Substitutions in a minibinder against a Pseudomonas winged helix-turn-helix protein

The site on this target, a winged helix-turn-helix domain-containing protein from Pseudomonas, poses a problem of mixed chemistry. A binder has to cover aromatic and cysteine side chains on β-strands while accommodating the polar, charged and aromatic residues of neighboring loops.

Target sequence: MFVESSFHNDFFEETDGEVESGFYYFDNFCFGAKRKMLFFNGETVELGSRASHLLLILLKGCGKVQLKKNLLKAVWGTVVVEECNLRAQIYQIRRALSKGKNQRDILTVPGYGYMFVGSVWVCDCFS

Starting binder, a helical protein of 87 residues: DMEEIHVQMGKLFSNFSKKERKKVFKKLIKKVGKKDKKLAKKIEKALEIKDDKEQFFALIKVFAENPKMIELIARALIKLVKALASQ

Co-folded model of the target and the binder:
């Protein structure tokens, strides 16, 4: 089981969009931030682009509640959508992660938002 | 590329015992050593690290620092991990 890494960069500033990088390891999954691709035991697990973006945000903020309004803005930008669209994307992520050992990696925090729970290893090594 | 290395390393460390992983890396060392003995020695040295997390990231760093060998390493890992998984 992977645990949170102390190898994470001490500087949290991003210079531009190309800084979306790194690999997240949790349970039997590997998620690559650059292409927003999910792997289970080395095999690609299909996720839509919205769900993949949402998963990245939740993994980057692992252990911290991500507020619904912040998730909506991050994934949909200036497009105003209902909260049901967020719930639908969370459902897709949960379905994809149901292949793993811990089927409850994403906690709903009623009235507030969502939180990725569990141990996540992060490797911020660029190739 | 490094993405495939990250994927295979993740699979190795999440699904297989230390003993099983060592067998894979011993075979990798042999393949690498035919082309780059210095890199093979760096991999061998990283295997001496006892903590799994420290070993994982040390190996990733060694691979990333040797860009000319990344494709060979990735292809070798794919084959070796696949063979291990089919046992």
């Amino acid at each position: 089981m992977f645990v949170e890494s102390s190898f994470h960069n001490d500087f949290f500033e991003e210079t531009d969009g190309e800084v979306e990088s790194g690999f997240y390891y949790f349970d039997n999954f590997c998620f690559g931030a650059k292409r927003k691709m999910l792997f289970f035991n080395g095999e690609t697990v299909e996720l839509g682009s919205r769900a993949s973006h949402l998963l990245l945000i939740l993994l980057k903020g692992c252990g911290k509640v991500q507020l619904k309004k912040n998730l909506l803005k991050a994934v949909w930008g200036t497009v105003v959508v209902e909260e049901c669209n967020l719930r639908a994307q969370i459902y897709q992520i949960r379905r994809a992660l149901s292949k793993g050992k811990n089927q409850r990696d994403i906690l709903t925090v009623p009235g507030y938002g969502y939180m990725f729970v569990g141990s996540v290893w992060v490797c911020d090594c660029f190739s | 590329d490094m993405e495939e290395i990250h994927v295979q390393m993740g699979k190795l460390f999440s699904n297989f015992s230390k003993k099983e992983r060592k067998k894979v890396f011993k075979k990798l060392i042999k393949k690498v050593g035919k082309k780059d003995k210095k890199l093979a020695k760096k991999i061998e040295k990283a295997l001496e690290i006892k903590d799994d997390k420290e070993q994982f990231f040390a190996l990733i760093k060694v691979f990333a620092e040797n860009p000319k060998m990344i494709e060979l390493i990735a292809r070798a890992l794919i084959k070796l991990v696949k063979a291990l998984a089919s046992q």

The starting binder meets the target through helices 1 and 4. Each variant is compared with the parent sequence, meaning the best design so far, and residues belong to the binder unless assigned to the target. All structures and effects described here are computed predictions, and none has been checked by experiment.

1. Ala64→Ser is predicted to impair binding. Ala64, in helix 4, only grazes target Phe126, and with serine the binder cannot be placed with confidence. A hydroxyl may be unwelcome beside the ring in this parent sequence, but so light a contact explains little.

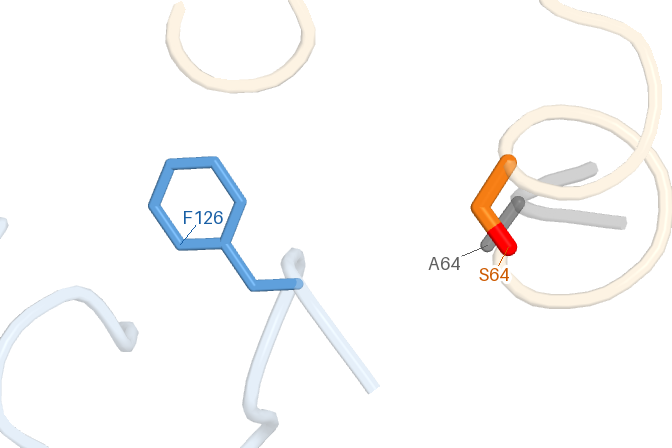
Ala64→Ser beside target Phe126, with the old side chain in gray, the new one in orange and the target in blue. In every panel, a dashed line is a polar contact in that particular model; the text counts only contacts that most of the models share.

2. Gly10→Asn gives a predicted loss. Gly10, in helix 1, lies just within reach of target Phe2 and Tyr25, and the variant has no reliable binding pose. The helix may pass too close to the target here to leave room for an amide side chain.

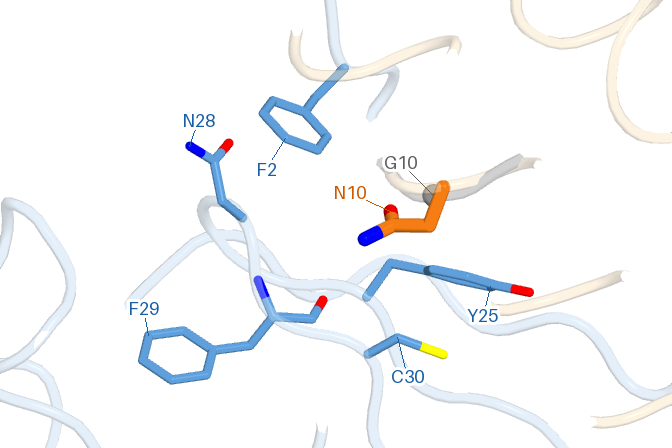
Gly10→Asn with target Phe2, Tyr25, Asn28, Phe29 and Cys30.

3. Asp52→Glu is predicted to be neutral. Either acid at this helix 4 position merely brushes target Trp121, so the extra methylene appears to add nothing. The parent sequence keeps aspartate.

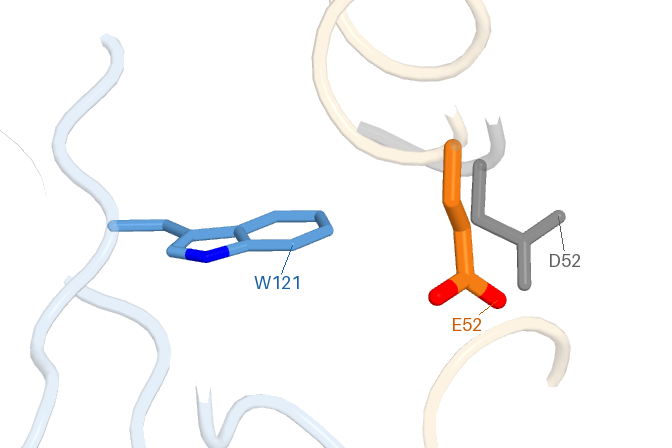
Asp52→Glu beside target Trp121.

4. Lys11→Tyr is predicted to improve binding. Lys11, in helix 1, rests against target Asn41, whereas tyrosine covers both that residue and target Gly42. A flat ring plausibly fits this loop better than a flexible, charged chain. Tyr11 enters the parent sequence.

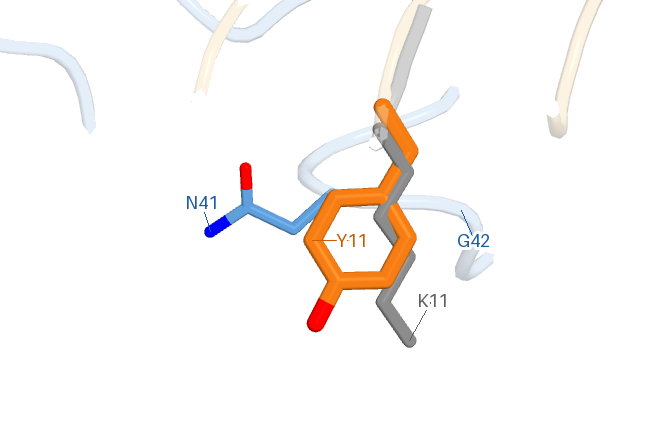
Lys11→Tyr with target Asn41 and Gly42.

5. Glu3→Phe is computed to be strongly unfavorable. Glu3, in helix 1, lies against target Phe23 and Phe39 and forms a salt bridge with target Arg35. Phenylalanine leaves no dependable pose, which suggests that an aromatic ring cannot stand in for the charge pair, even among aromatic neighbors.

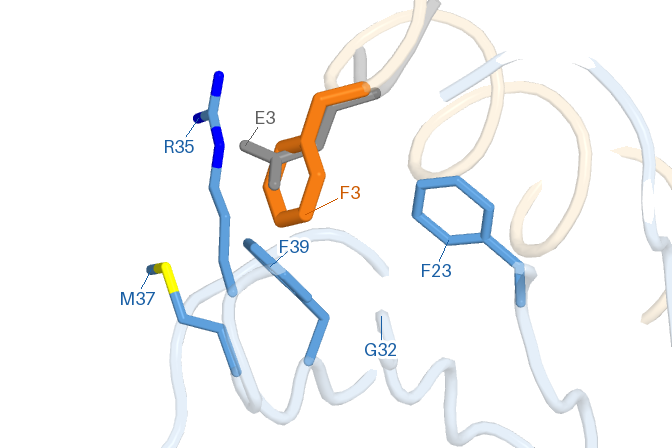
Glu3→Phe with target Phe23, Arg35, Met37 and Phe39.

6. Ile29→Ala with Ala64→Ser gives a predicted gain. Position 29, in helix 2, has no persistent target contact before or after. Ala64 sits against target Phe126 in the parent sequence, but serine does not. The pose shifts, Ile60 and Lys61 also leave that ring, and His6 loses its hydrogen bond to the backbone of target Phe126. These losses do not explain the gain. Ser64 alone is unfavorable in the starting binder and Ala29 is untested alone, so neither can take the credit. Both are carried forward.

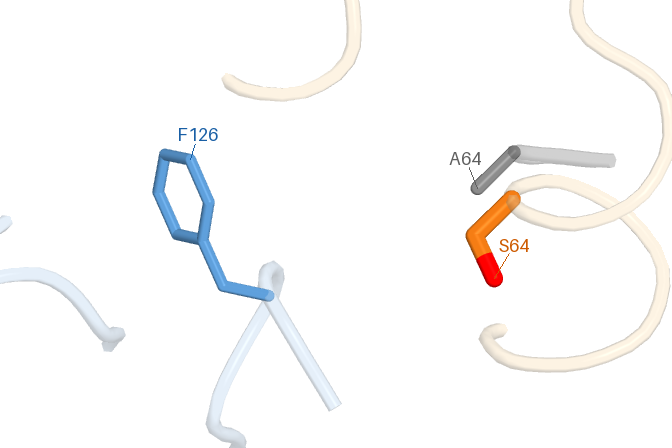
Ala64→Ser beside target Phe126.

7. With Glu3→Lys and Lys53→Arg, predicted binding is much weaker. In the parent sequence, Glu3 pairs with target Arg35 and Lys53, in helix 4, leans on target Trp121. The variant cannot be positioned reliably. Charge reversal beside the arginine is the likelier cause, although this pair does not separate the two effects.

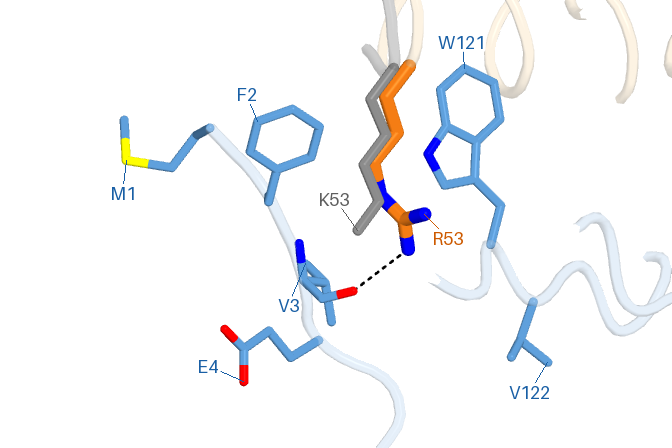
Lys53→Arg with target Trp121, Val122 and Met1 through Glu4.

8. Asn15→Tyr is predicted to be strongly deleterious. Asn15, in helix 1, hydrogen bonds to target Asn28 and Asn41, while tyrosine only skims them. The short amide, both a donor and an acceptor, seems to fit these partners in a way the long phenol cannot.

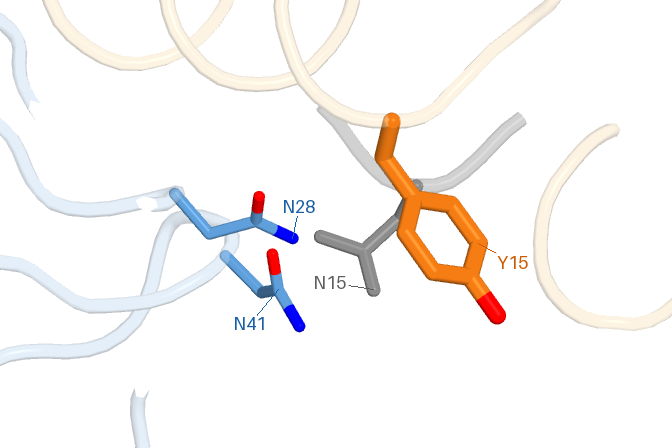
Asn15→Tyr with target Asn28 and Asn41.

9. Glu3→Lys alone brings a large predicted loss. No credible pose remains once the salt bridge partner of target Arg35 becomes a positive charge, which presumably repels it. This substitution is enough to account for variant 7, leaving the effect of Arg53 unknown.

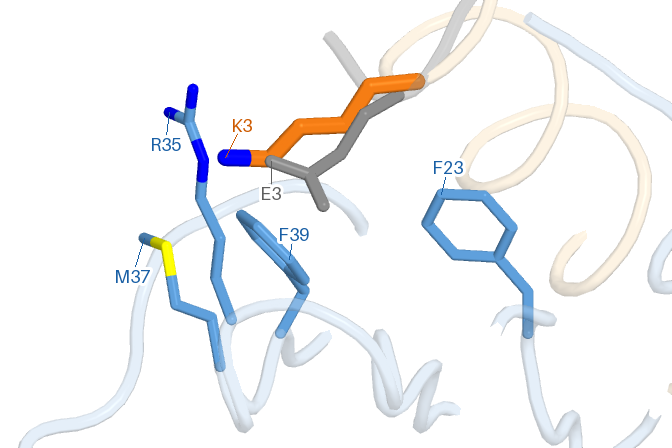
Glu3→Lys with target Phe23, Arg35, Met37 and Phe39.

10. Phe57→Asn is predicted to impair binding severely. Phe57, in helix 4, nestles against target Phe2, Val122 and Cys123, whereas asparagine hardly reaches target Trp121 and Cys123. The binder shifts, pairing Lys53 with target Asp10 and bringing Phe56 onto target Cys123. These new contacts apparently cannot repay the loss of a large hydrophobic ring.

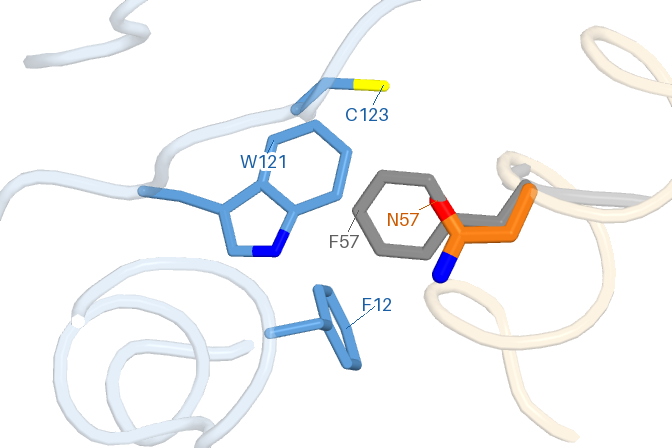
Phe57→Asn, with the old binder laid onto the new pose, near target Phe12, Trp121 and Cys123.

11. Phe57→Tyr is computed to be unfavorable. Tyrosine keeps target Cys123 but gives up target Phe2 and Val122, and Ile60 loses its hold on that cysteine. Retaining the ring costs less than introducing asparagine, yet both results suggest that polar groups fit poorly here.

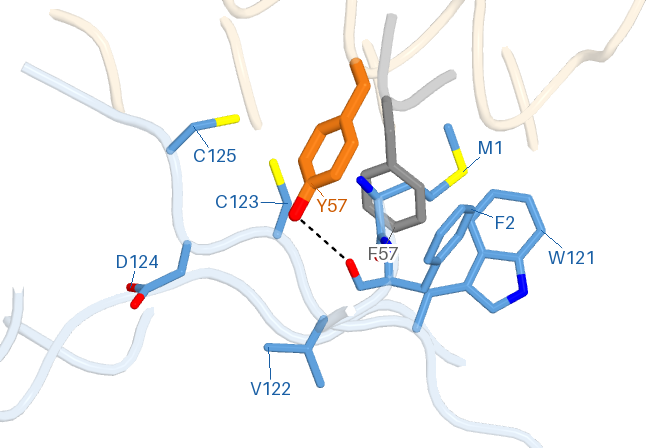
Phe57→Tyr with target Phe2, Trp121, Val122 and Cys123.

12. Glu3→Tyr with Ile60→Leu produces a large predicted loss. Tyrosine lies against target Phe23, Arg35 and Phe39 but makes no salt bridge. Leucine, in helix 4, contacts target Cys123 just as isoleucine does. The missing charge is the more plausible cause, though a cost from Leu60 cannot be excluded.

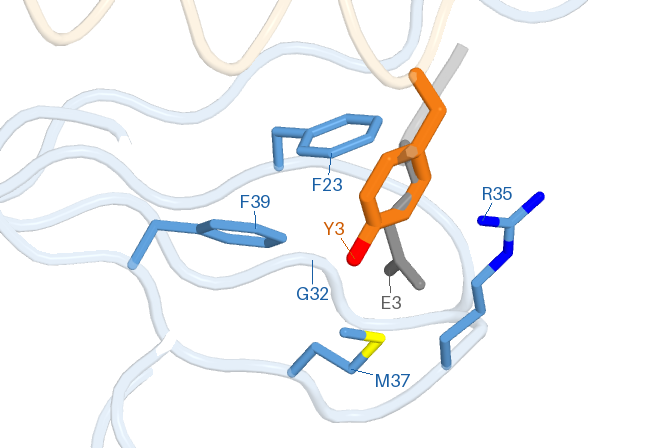
Glu3→Tyr with target Phe23, Arg35, Met37 and Phe39.

13. His6→Trp makes predicted binding far weaker. His6, in helix 1, fits among target Phe23, Cys123 and Cys125 and hydrogen bonds to target Tyr25. With tryptophan, the binder's placement becomes uncertain. The indole is probably too large, and may be unable to reproduce the hydrogen bond.

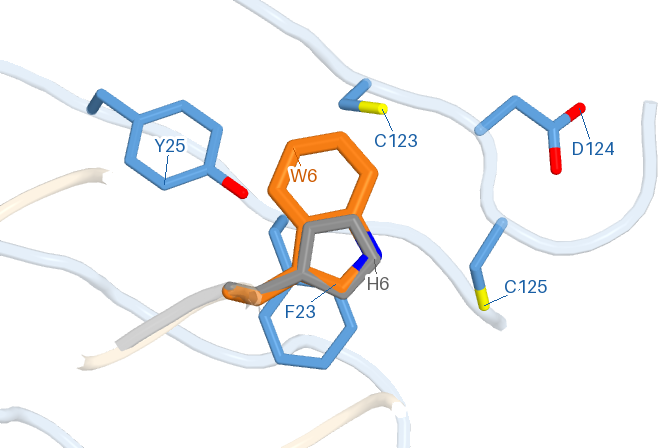
His6→Trp, with the variant laid onto the earlier pose, near target Phe23, Tyr25, Cys123 and Cys125.

14. Asp52→Pro is predicted to be deleterious. The faint contact with target Trp121 disappears, which seems too little to explain the result. Since glutamate is tolerated, the cost may come from removing the charge or from proline constraining the backbone of helix 4.

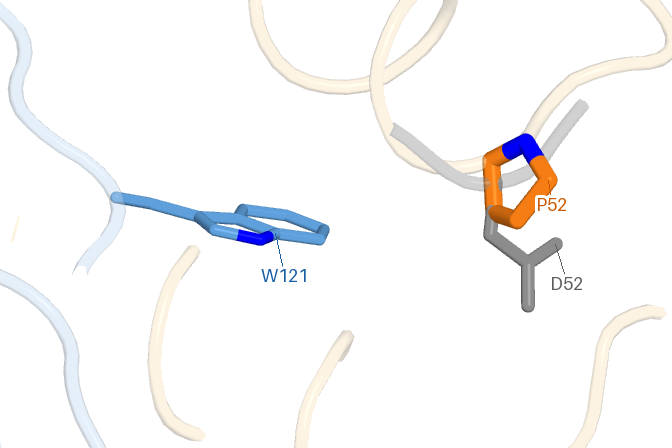
Asp52→Pro beside target Trp121.

15. Asp52→Glu with Glu54→Arg leaves predicted binding essentially unchanged. Glu52 now settles against target Trp121, while Ile60 loses contact with target Cys123, and these changes may offset each other. Position 54, also in helix 4, has no lasting target contact with either charge. Neither substitution is retained.

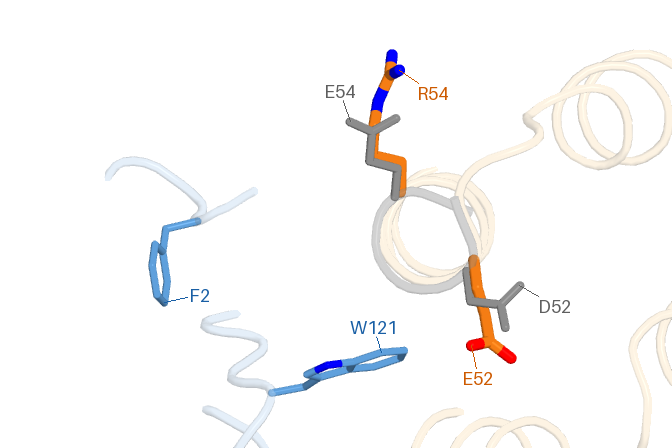
Asp52→Glu and Glu54→Arg with target Phe2 and Trp121.

16. Glu3→Val is computed to be highly unfavorable. Valine still meets target Phe23 but loses target Phe39 and the salt bridge to target Arg35, and Ile60 slips off target Cys123. A short, branched side chain appears to lack both the reach and the charge needed here.

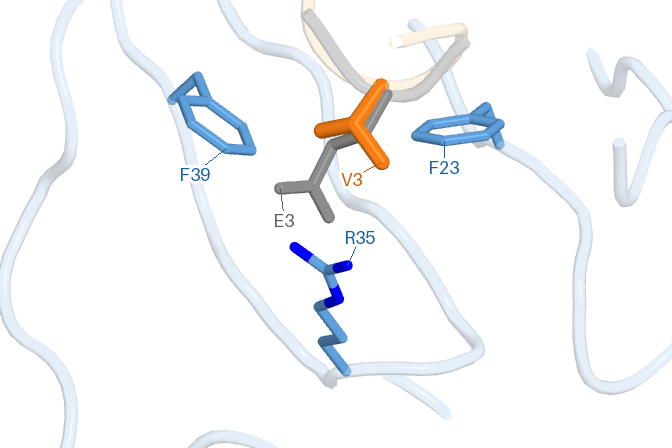
Glu3→Val with target Phe23, Arg35 and Phe39.

17. Tyr11→Phe is predicted to impair binding greatly. Both rings rest on target Asn41, and Ser14 even gains contact with target Phe2. The hydroxyl is the only chemical difference and so appears important, but the contacts do not reveal why.

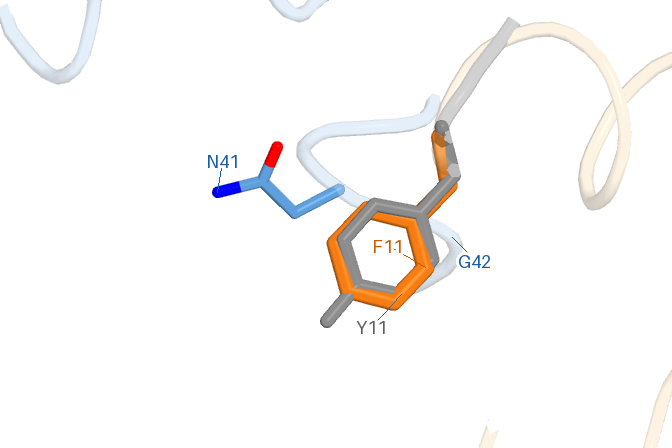
Tyr11→Phe with target Asn41 and Gly42.

18. Glu3→Met with Lys53→Phe gives a large predicted loss. Methionine cannot form the salt bridge to target Arg35, phenylalanine replaces the lysine lying on target Trp121, and no trustworthy pose emerges. The result fits the other substitutions of Glu3, but the share due to Phe53 is unresolved.

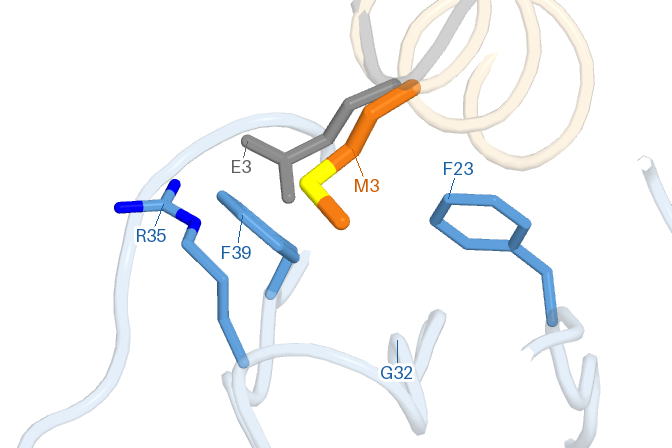
Glu3→Met, with the variant laid onto the earlier pose, near target Phe23, Gly32, Arg35 and Phe39.

19. Met2→Val is predicted to be strongly beneficial. Met2, in helix 1, has no stable target contact in the parent sequence, whereas valine sits against target Phe126 and Ser127. Ile5 and His6 also close onto target Phe126, and His6 regains the hydrogen bond to its backbone, although Ile60 leaves target Cys123. The compact side chain may let the target's C-terminal tail settle against the helix. Val2 is kept.

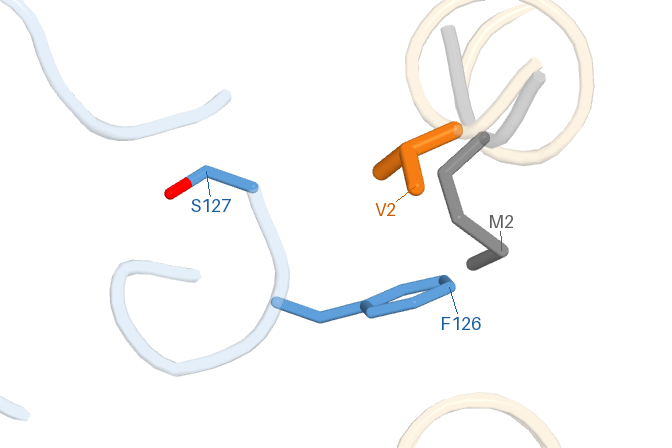
Met2→Val with target Phe126 and Ser127.

The best design overall is variant 19, which carries Met2→Val, Lys11→Tyr, Ile29→Ala and Ala64→Ser. Its predicted binding is much stronger than that of the starting binder, and its interface is modelled with confidence.

Final sequence: DVEEIHVQMGYLFSNFSKKERKKVFKKLAKKVGKKDKKLAKKIEKALEIKDDKEQFFALIKVFSENPKMIELIARALIKLVKALASQ

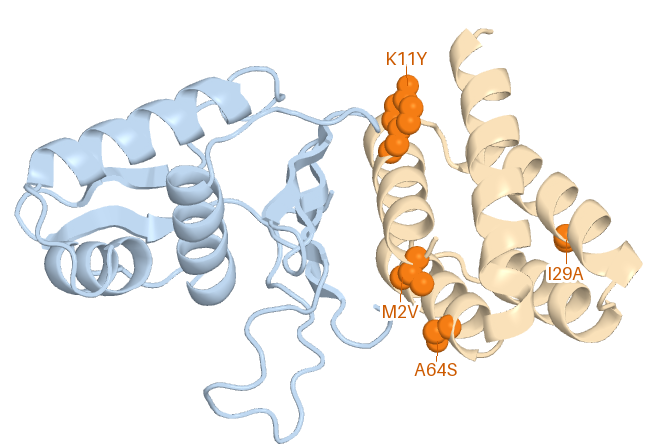
The whole final complex, with the target in pale blue, the binder in pale orange and the side chains that differ from the start as orange spheres.

Against this target, the predictions favor specific polar contacts on helix 1, set within hydrophobic packing. Position 3 calls for glutamate, which spans target Phe23 and Phe39 and pairs with target Arg35. Every variant replacing it shows a large predicted loss. His6 supplies a compact ring that hydrogen bonds to target Tyr25 and the backbone of target Phe126, and Asn15 supplies a small amide for target Asn28 and Asn41. At position 11, tyrosine is preferred to both lysine and phenylalanine.

On helix 4, the predictions favor a nonpolar ring at position 57, over target Trp121, Val122 and Cys123, with Lys53 and Phe56 also covering the tryptophan. Valine is favored over methionine at position 2, where it joins Ile5, His6, Ile60, Phe63, Ser64 and Ile70 around target Phe126 in the final model. Glutamate at 52 is tolerated, alone or with arginine at 54. The changes to avoid, by these predictions, are loss of the acid at 3, larger aromatic side chains at 6 or 15, asparagine at 10, loss of the hydroxyl at 11, proline at 52 and polar groups at 57.